# Redesigning a nanobody against bacterial acylphosphatase

Target, bacterial acylphosphatase (possibly one domain of it): MPCLHCIVEGRVQGVGFRYFAENQALALGLSGWVRNLRDGSVETEAEGPREALEQYLAALRRGPAFARVSALRETWSEAEGRLQGFRVERTL

Starting binder, a nanobody: EVQLVESGGGLVQAGGSLRLSCAASGFTLSTYSAYWYRQAPGKEREWVAAIEIDGGTDYADSVKGRFTISRDNSKNTVYLQMNSLKPEDTAVYYCNVESDARRGDGDDYWGQGTQVTVSS

Predicted starting complex, target first:
């Protein structure tokens, strides 16, 4: 089962991005998390079917209305199967 | 010590209006973007409206033209004016505020919610 890790840069904090991502992930049945980073970026990791992860990635590239995504770095791996549900995590 | 408190919810007939307030204490709201979300029973929380630090606003398509978000930084409060209410607007409404980590703590705060019930 694939795992997608993204770093999203741009105007992505203070714009509701994490809750937008959470809503998308829950609608797609994905497990994982999303959080703000101290450098102003958003980090997310999600596990699920490849097709659902591709839709999630597309949603992240768009972002919510006030977001402006300037860059997104994606990394694909194999899921360890430890993630349960989808949560907004604390800022790191 | 840090709190967001929503108020102004209640029961209203379809076509009516309500004004929700979200008062912040323990921190200064002017450096935060603010959001209203809602959650109907058995449904996922959905975004309703947003107001940025600089005053820019946006709305979900389902409420555009009927709802208005505003803020009064001197009162440390965010508002949601809801007009032309429909039964499908029935939900618990939550206030949420968020800062950019480069300008603040990068965390967010949520209120406990206020119930809005629209009867047909």
């Amino acid at each position: 089962m694939p795992c997608l890790h993204c770093i999203v840069e741009g105007r992505v904090q203070g714009v509701g991005f994490r809750y937008f991502a959470e809503n998308q992930a829950l609608a797609l049945g994905l497990s994982g998390w999303v959080r703000n980073l101290r450098d102003g970026s958003v980090e997310t990791e999600a596990e699920g079917p490849r097709e659902a992860l591709e839709q999630y990635l597309a949603a992240l590239r768009r972002g919510p209305a006030f977001a402006r995504v300037s860059a997104l770095r994606e990394t694909w791996s194999e899921a360890e199967g430890r993630l349960q549900g989808f949560r907004v995590e604390r800022t790191l | 010590e840090v709190q967001l408190v929503e108020s102004g919810g209640g029961l209203v007939q379809a076509g009516g209006s309500l004004r929700l307030s979200c008062a912040a204490s323990g921190f200064t709201l002017s450096t935060y973007s603010a959001y209203w979300y809602r959650q109907a029973p058995g449904k996922e929380r959905e975004w309703v409206a947003a107001i940025e630090i600089d005053g820019g606003t946006d709305y979900a398509d389902s409420v555009k033209g009927r709802f208005t978000i505003s803020r009064d930084n001197s009162k440390n409060t965010v508002y949601l004016q809801m007009n032309s209410l429909k039964p499908e607007d029935t939900a618990v409404y939550y206030c949420n505020v968020e800062s950019d980590a480069r300008r603040g703590d990068g965390d967010d705060y949520w209120g406990q919610g206020t119930q809005v019930t629209v009867s047909s």

Everything said here about structures, contacts and binding is a plausible prediction computed from a structural model, and none of it has been tested by experiment. Residues are numbered sequentially along each chain shown, not by an antibody scheme.

## D108E

The first substitution lengthened an acidic side chain in CDR3. In the starting design, the binder's D108 formed a salt bridge with the target's R18, hydrogen-bonded to the target's Y19 and packed against both residues.

The mutant was a poorer predicted binder, so the starting design remained the working design. The model did not place E108 with any certainty. The charge was unchanged, so the extra length may have been hard to accommodate in this version of the interface.

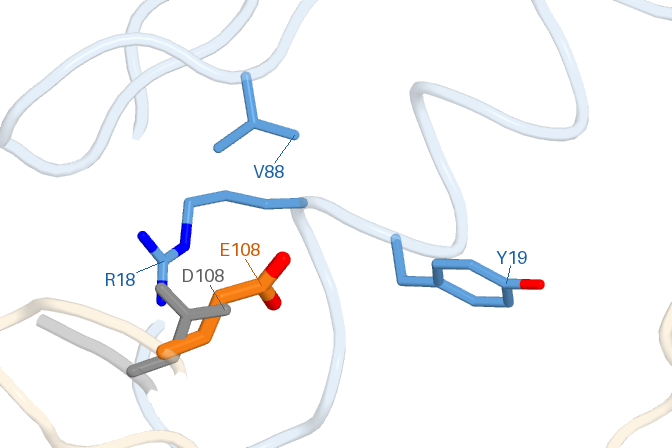
Close-up of D108E, with the old side chain in gray, the new one in orange and the target's R18, Y19 and V88 in blue. Throughout, dashed lines are the polar contacts of just the one model drawn; the text goes by what most predictions agree on, which may be fewer bonds.

## Y35W/D105P

This mutant carried two substitutions. In CDR1, Y35 had hydrogen-bonded to the backbone of the target's G14, V15 and G16 while packing on V15 and G16. In CDR3, D105 had made only marginal contact with the target's R38 and T91.

Predicted affinity rose, and the double mutant became the working design. W35 gave up the tyrosine's hydrogen bonds but kept its packing on V15 and G16 and added the target's F66. P105 stayed as peripheral as D105 had been. Elsewhere, the binder's E98 no longer hydrogen-bonded to the backbone of G14. The larger aromatic surface of tryptophan probably suited this nonpolar patch, but the pair was tested together, so neither substitution can yet be credited.

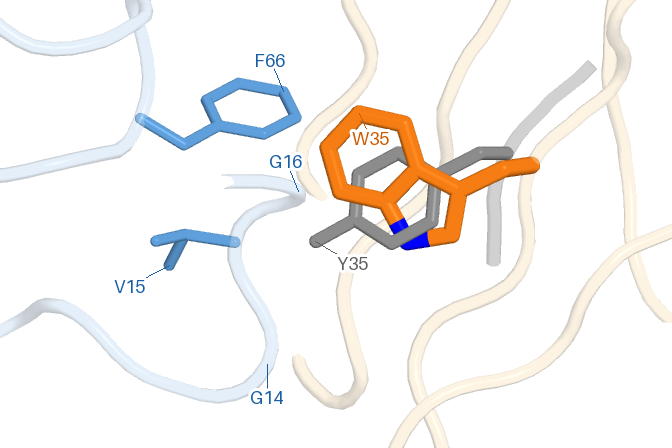
Close-up of Y35W, with the target's G14, V15, G16 and F66.

## E98Q

Next came a CDR3 substitution that removed a negative charge while nearly preserving side-chain size. E98 packed on the target's G14, hydrogen-bonded to the backbone of G16 and formed a salt bridge with R18.

The mutant ranked far higher in the predictions and became the working design. Q98 kept the packing on G14 and the hydrogen bond to the G16 backbone, and it also packed on the target's Y19. The salt bridge was gone, yet the computed ranking improved greatly. One possible reading is that a neutral polar group paid a smaller price for leaving water than a charged one. D108 still supplied a negative charge for R18.

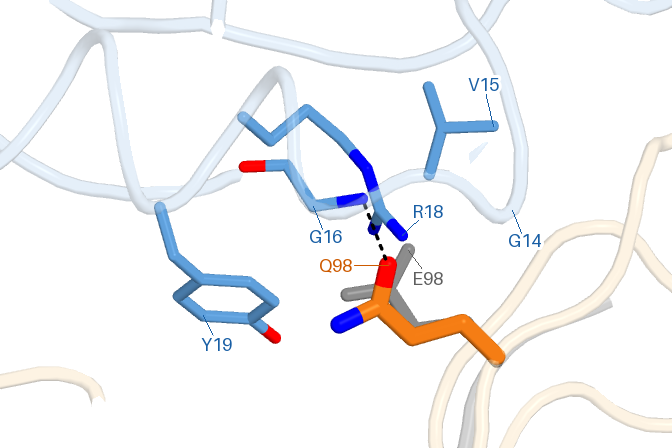
Close-up of E98Q, with the target's G14, V15, G16, R18 and Y19.

## D108M

Position 108 was then changed from an acid to a nonpolar side chain. D108 still held its salt bridge with the target's R18, along with a hydrogen bond to Y19 and packing against that ring.

Predicted affinity fell steeply, and the substitution was not carried forward. The model had no reliable placement for M108. Methionine can offer neither the charge to pair with R18 nor a side-chain hydrogen bond like aspartate's to Y19, which probably accounts for much of the drop.

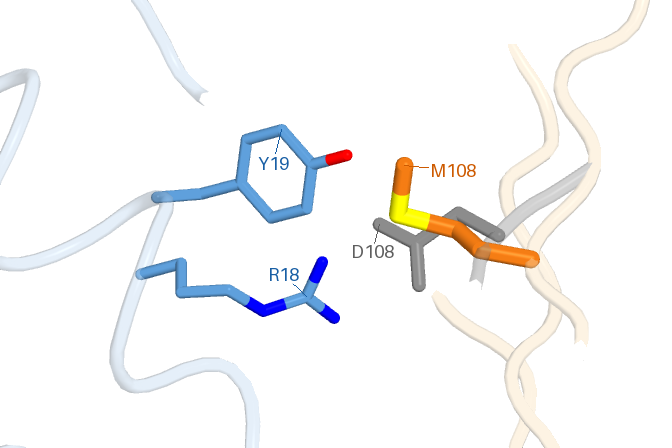
Close-up of D108M, the variant laid onto the earlier design's pose, with the target's R18 and Y19.

## Q98E/P105Y

Two CDR3 positions changed here. Q98E brought back the original acid in place of a glutamine that packed on the target's G14 and Y19 and hydrogen-bonded to the backbone of G16. P105Y put an aromatic residue where proline lay at the edge of the site, near R38 and T91.

This was a much poorer predicted binder, and the working design stood. E98 regained its salt bridge with R18 and hydrogen-bonded to the backbone of V15 and G16, but lost the packing on Y19. Y105 remained at the periphery. The richer set of polar contacts did not explain the fall, though a cost for burying charge at position 98 would fit. Because the two substitutions came together, the share due to Y105 is unknown.

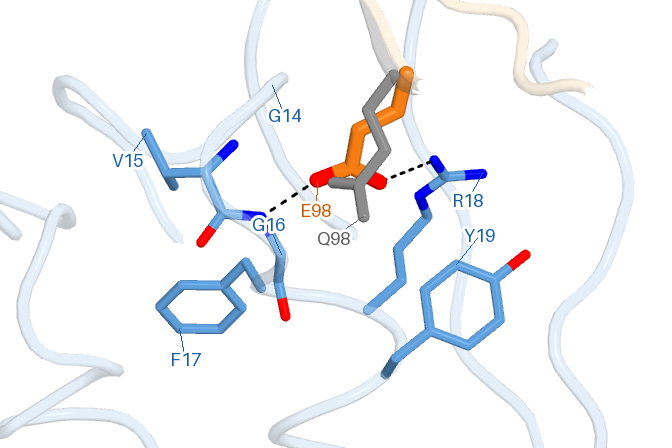
Close-up of Q98E, with the target's G14, V15, G16, F17, R18 and Y19.

## E52L

In CDR2, E52 reached two different parts of the target: it formed a salt bridge with R11 and packed on F66. The substitution replaced it with a nonpolar leucine.

The mutant ranked higher in the predictions and became the working design. L52 kept the packing on F66 and lost the salt bridge. A nonpolar side chain is a natural partner for a phenylalanine, and that match may have outweighed the ion pair with R11.

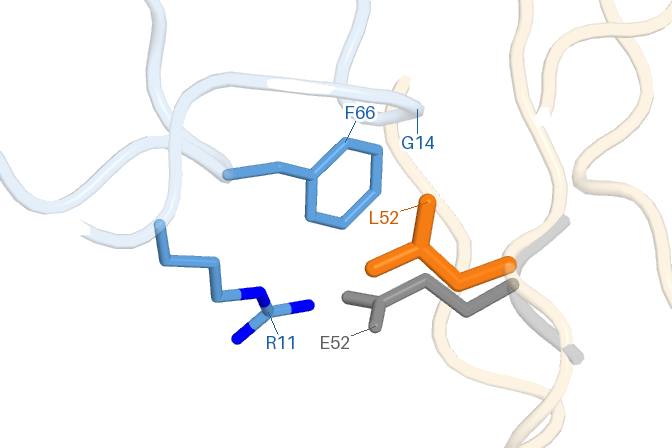
Close-up of E52L, with the target's R11, G14 and F66.

## D58W

D58, also in CDR2, packed on the target's F66. The substitution exchanged this small acid for the largest aromatic side chain.

It was a poorer predicted binder, and D58 was retained. W58 did pack on F66, as did the framework residue W47, while R45 gained a backbone hydrogen bond to the target's N23. However, A50 and L52 both lost their contact with F66. The bulky newcomer probably displaced neighbors that had already been using that ring.

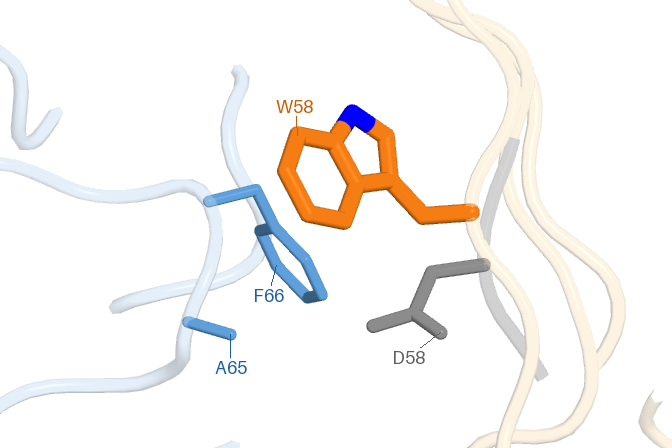
Close-up of D58W, with the target's A65 and F66.

## W35Y

This substitution returned CDR1 position 35 to its original residue, with P105 left in place. W35 packed on the target's V15, G16 and F66.

Predicted affinity fell sharply, and W35 stayed. Y35 recovered its hydrogen bonds to the backbone of G14, V15 and G16 and still packed on V15 and G16, but it did not reach F66. The framework residue R45 also lost a salt bridge with the target's E22. Here tryptophan's advantage was isolated from the proline: at this position, broader aromatic packing appeared to be worth more than the extra hydrogen bonds.

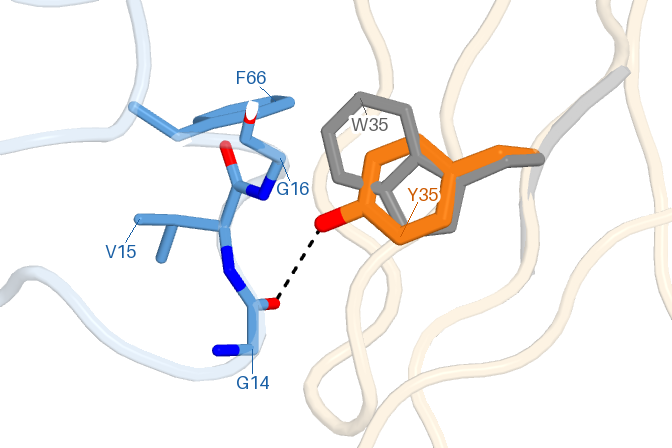
Close-up of W35Y, with the target's G14, V15, G16 and F66.

## Q98L

Leucine was next at CDR3 position 98, where Q98 packed on the target's G14 and Y19 and hydrogen-bonded to the backbone of G16.

The mutant ranked far lower in the predictions, leaving the working design unchanged. L98 still packed on G14 and Y19 but could not make the hydrogen bond. Elsewhere, D54 gained a salt bridge with the target's R11, while Y37 lost its packing on Y19 and R45 its salt bridge with E22. The missing polar group was the likeliest cause, since leucine is similar in size to glutamine.

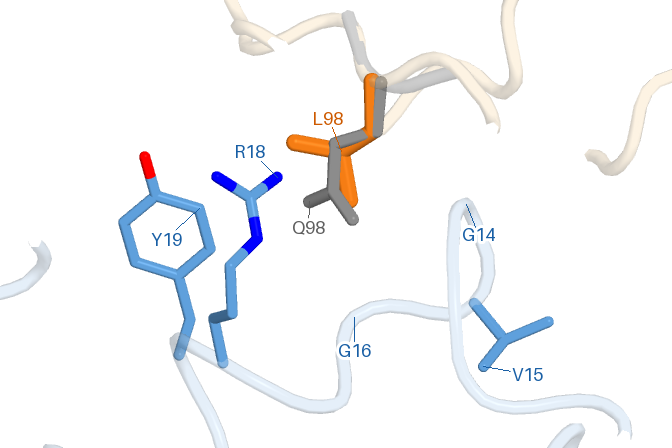
Close-up of Q98L, with the target's G14, V15, G16, R18 and Y19.

## Q98G

The same glutamine was then replaced by glycine, which removed the side chain that had packed on the target's G14 and Y19 and bonded to the backbone of G16.

Again the predicted affinity dropped a long way, and Q98 was kept. The model was unsure where G98 sat. With no side chain, glycine could supply neither the packing nor the side-chain hydrogen bond, a simple explanation for the result.

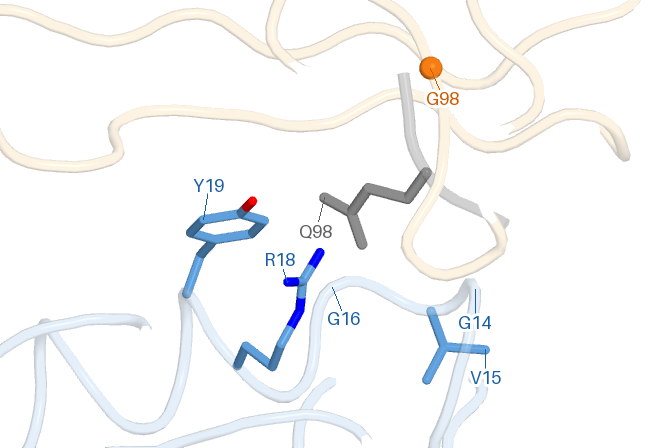
Close-up of Q98G, with the target's G14, V15, G16, R18 and Y19.

## L52F/D107K

One substitution here enlarged the CDR2 leucine that packed on the target's F66. The other reversed a charge in CDR3, where D107 hydrogen-bonded to both the backbone and the side chain of the target's T91.

The double mutant was a far poorer predicted binder and was set aside. F52 packed on F66 and also on V15, but K107 settled on no lasting partner. W35 and A50 lost their packing on F66, and G106 lost its backbone hydrogen bond to the target's N36. Crowding around F66 and the loss of the aspartate's contacts could both have contributed, and the pair does not separate them.

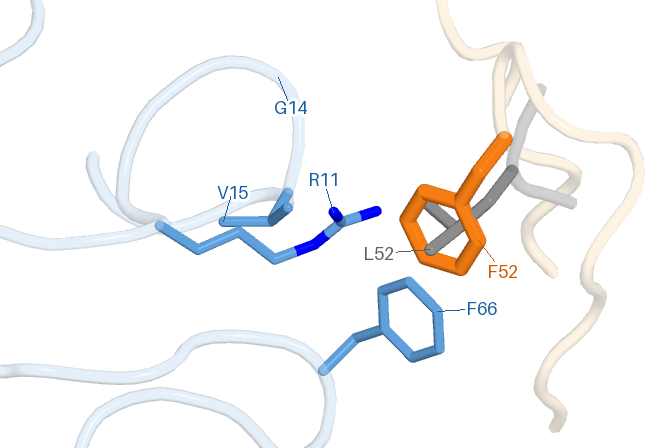
Close-up of L52F, with the target's R11, G14, V15 and F66.

## W35N/R102H

W35, in CDR1, packed on the target's V15, G16 and F66. R102, in CDR3, packed on D39 and G40. Asparagine and histidine replaced them together.

The computed ranking fell heavily, so neither substitution was carried forward. The model placed neither N35 nor H102 with confidence. Asparagine is small and polar and lacks the broad aromatic surface of tryptophan, which probably hurt, but the contribution of H102 cannot be separated.

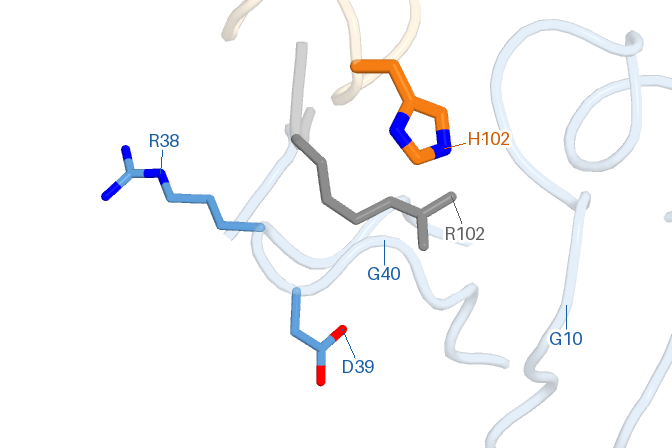
Close-up of R102H, with the target's G10, R38, D39 and G40.

## S33Q

S33, a small CDR1 residue, hydrogen-bonded to the backbone of the target's G14. Glutamine kept the polar character but added length.

Predicted affinity fell sharply, and serine was retained. Q33 had only glancing contact with R11 and G14, without the original hydrogen bond, although R45 gained a backbone hydrogen bond to N23. The longer side chain was probably too large for a place that serine filled neatly.

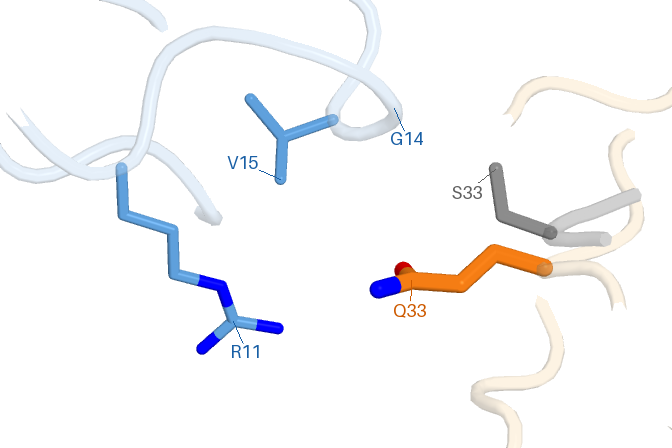
Close-up of S33Q, with the target's R11, G14 and V15.

## D108E, in the current working design

The opening substitution was repeated, now alongside W35, L52, Q98 and P105. D108 still formed its salt bridge with the target's R18, hydrogen-bonded to Y19 and packed on it.

This time the mutant was a better predicted binder, and E108 entered the working design. It reproduced all of the aspartate's contacts. Around it, D107 gained a hydrogen bond to N36, while Q98 lost its packing on Y19, A101 its packing on R38 and G106 its backbone hydrogen bond to N36. These mixed changes do not explain the gain. The contrast with the first test suggests that the preferred length of the acid depended on the surrounding residues.

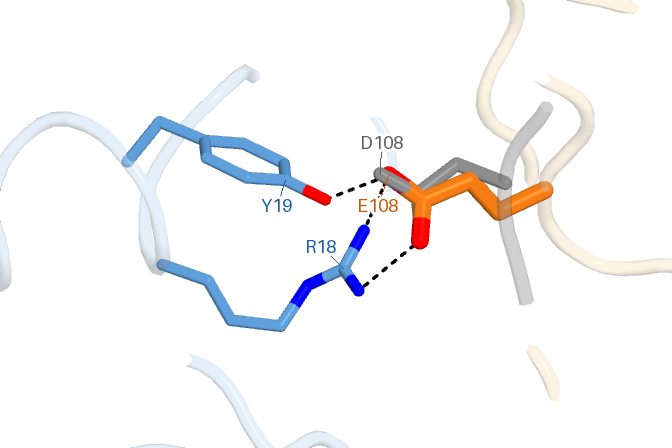
Close-up of D108E in the later working design, with the target's R18 and Y19.

## R102K

R102, in CDR3, packed on the target's D39 and G40. Lysine preserved the positive charge with a differently shaped side chain.

The mutant ranked lower in the predictions, and R102 stayed. K102 lost the packing on D39 and G40 and came only marginally near Q13. Charge alone was evidently not enough; arginine's larger, flatter end group may have been better suited to packing here.

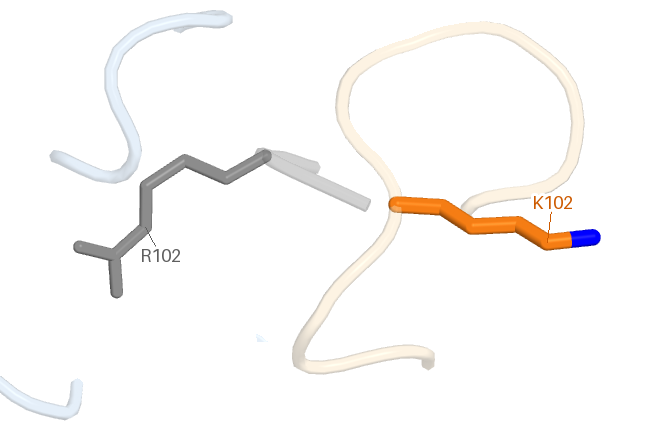
Close-up of R102K, with the old binder laid onto the new pose and no target residue close enough to be drawn.

## D100E

This CDR3 substitution again lengthened an acid. D100 packed on the target's Q13.

Predicted affinity dropped greatly, and D100 was kept. E100 formed a salt bridge with R11 and packed on G14, but A101 lost its backbone hydrogen bond to Q13 and R102 its packing on D39 and G40. The longer side chain probably gained its new ion pair at the expense of its neighbors.

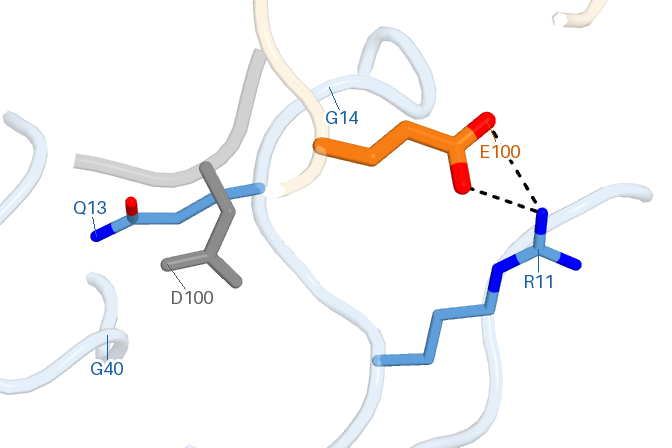
Close-up of D100E, with the target's R11, Q13, G14 and G40.

## S33H

Histidine was tried at CDR1 position 33, where S33 hydrogen-bonded to the backbone of the target's G14.

It proved a much poorer predicted binder, and serine remained. The model could not settle on a position for H33. As with glutamine, greater size was the likely problem.

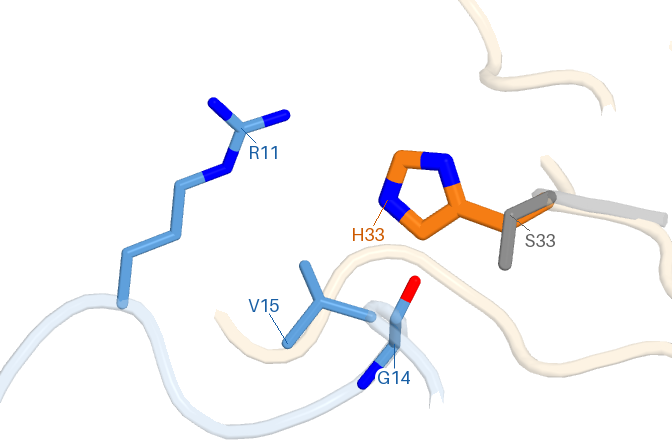
Close-up of S33H, the variant laid onto the earlier design's pose, with the target's R11, G14 and V15.

## G56I/T57V

Two neighboring CDR2 residues, G56 and T57, lay at the margin of the site with only slight contact with the target's F66. Both were replaced by branched nonpolar residues.

Predicted affinity was essentially unchanged, and the working design was kept. I56 and V57 remained just as marginal, which fits the flat result.

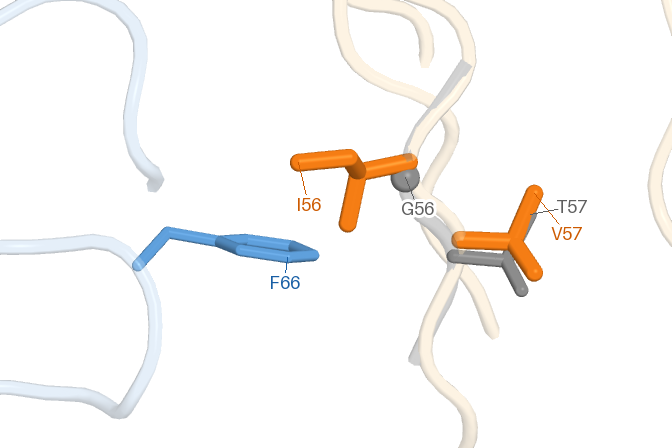
Close-up of G56I/T57V, with the target's F66.

## D58M/R102Y

D58, in CDR2, packed on the target's F66, and R102, in CDR3, packed on D39 and G40. Methionine and tyrosine replaced them in one mutant.

The predictions ranked it far lower, and neither substitution was adopted. M58 packed on A65 as well as F66, whereas Y102 found no stable partner. Q98 packed on Y19, and R103 on R38 and G40, but A101 lost its backbone hydrogen bond to Q13, and D107 lost its hydrogen bond to N36 and its packing on T91. The loss of R102 may have mattered, though the pair leaves each share unresolved.

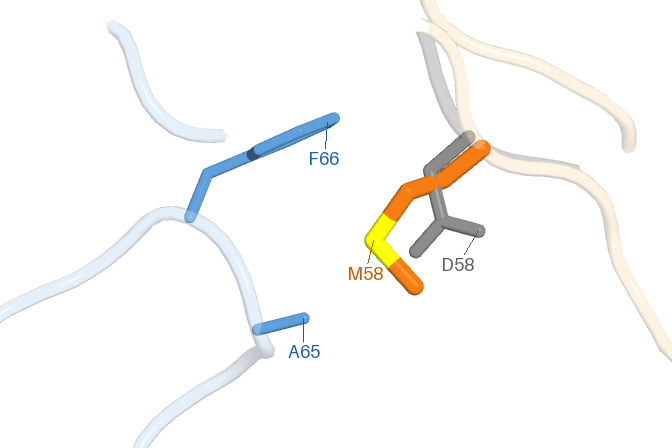
Close-up of D58M, with the target's A65 and F66.

## The final design

The best design overall was the one carrying Y35W, E52L, E98Q, D105P and D108E, and it ranked far above the starting nanobody in predicted affinity.

Final binder: EVQLVESGGGLVQAGGSLRLSCAASGFTLSTYSAWWYRQAPGKEREWVAAILIDGGTDYADSVKGRFTISRDNSKNTVYLQMNSLKPEDTAVYYCNVQSDARRGPGDEYWGQGTQVTVSS

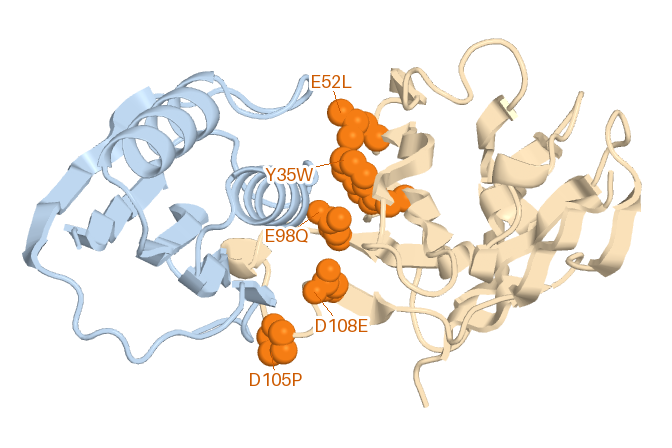
The whole final complex, with the target in pale blue, the binder in pale orange and the side chains that differ from the start shown as orange spheres.

## What this target wants from a binder

The predictions favored a binder that matched three features of the target: the glycine-rich loop at G14 to G16, the exposed ring of F66, and the R18/Y19 pair.

Near the loop, position 33 called for a small polar residue; serine outranked both glutamine and histidine. Position 35 favored tryptophan, whose advantage over tyrosine held when tested alone. Position 98 favored a neutral side chain able to hydrogen-bond: glutamine far outranked leucine and glycine, and it improved greatly on glutamate in the earlier design.

Around F66, leucine at 52 was preferred to glutamate, while phenylalanine there was tested only alongside D107K. Aspartate at 58 outranked tryptophan, so adding bulk near this ring was not automatically helpful. Methionine at 58 was never tested alone.

Facing R18 and Y19, position 108 needed an acid. Methionine did badly, and the choice between aspartate and glutamate depended on the rest of the interface.

In the rest of CDR3, the predictions favored D100 over glutamate and R102 over lysine. D107 looked worth keeping, but its only replacement came with another substitution. Proline at 105 was never isolated, and positions 56 and 57 tolerated their paired change.

The main thing to avoid was judging a substitution by its new polar contacts alone. Salt bridges with R11 or R18 accompanied several lower-ranked variants, and two improvements gave one up. The predictions favored side chains that fitted their site without disturbing the neighbors.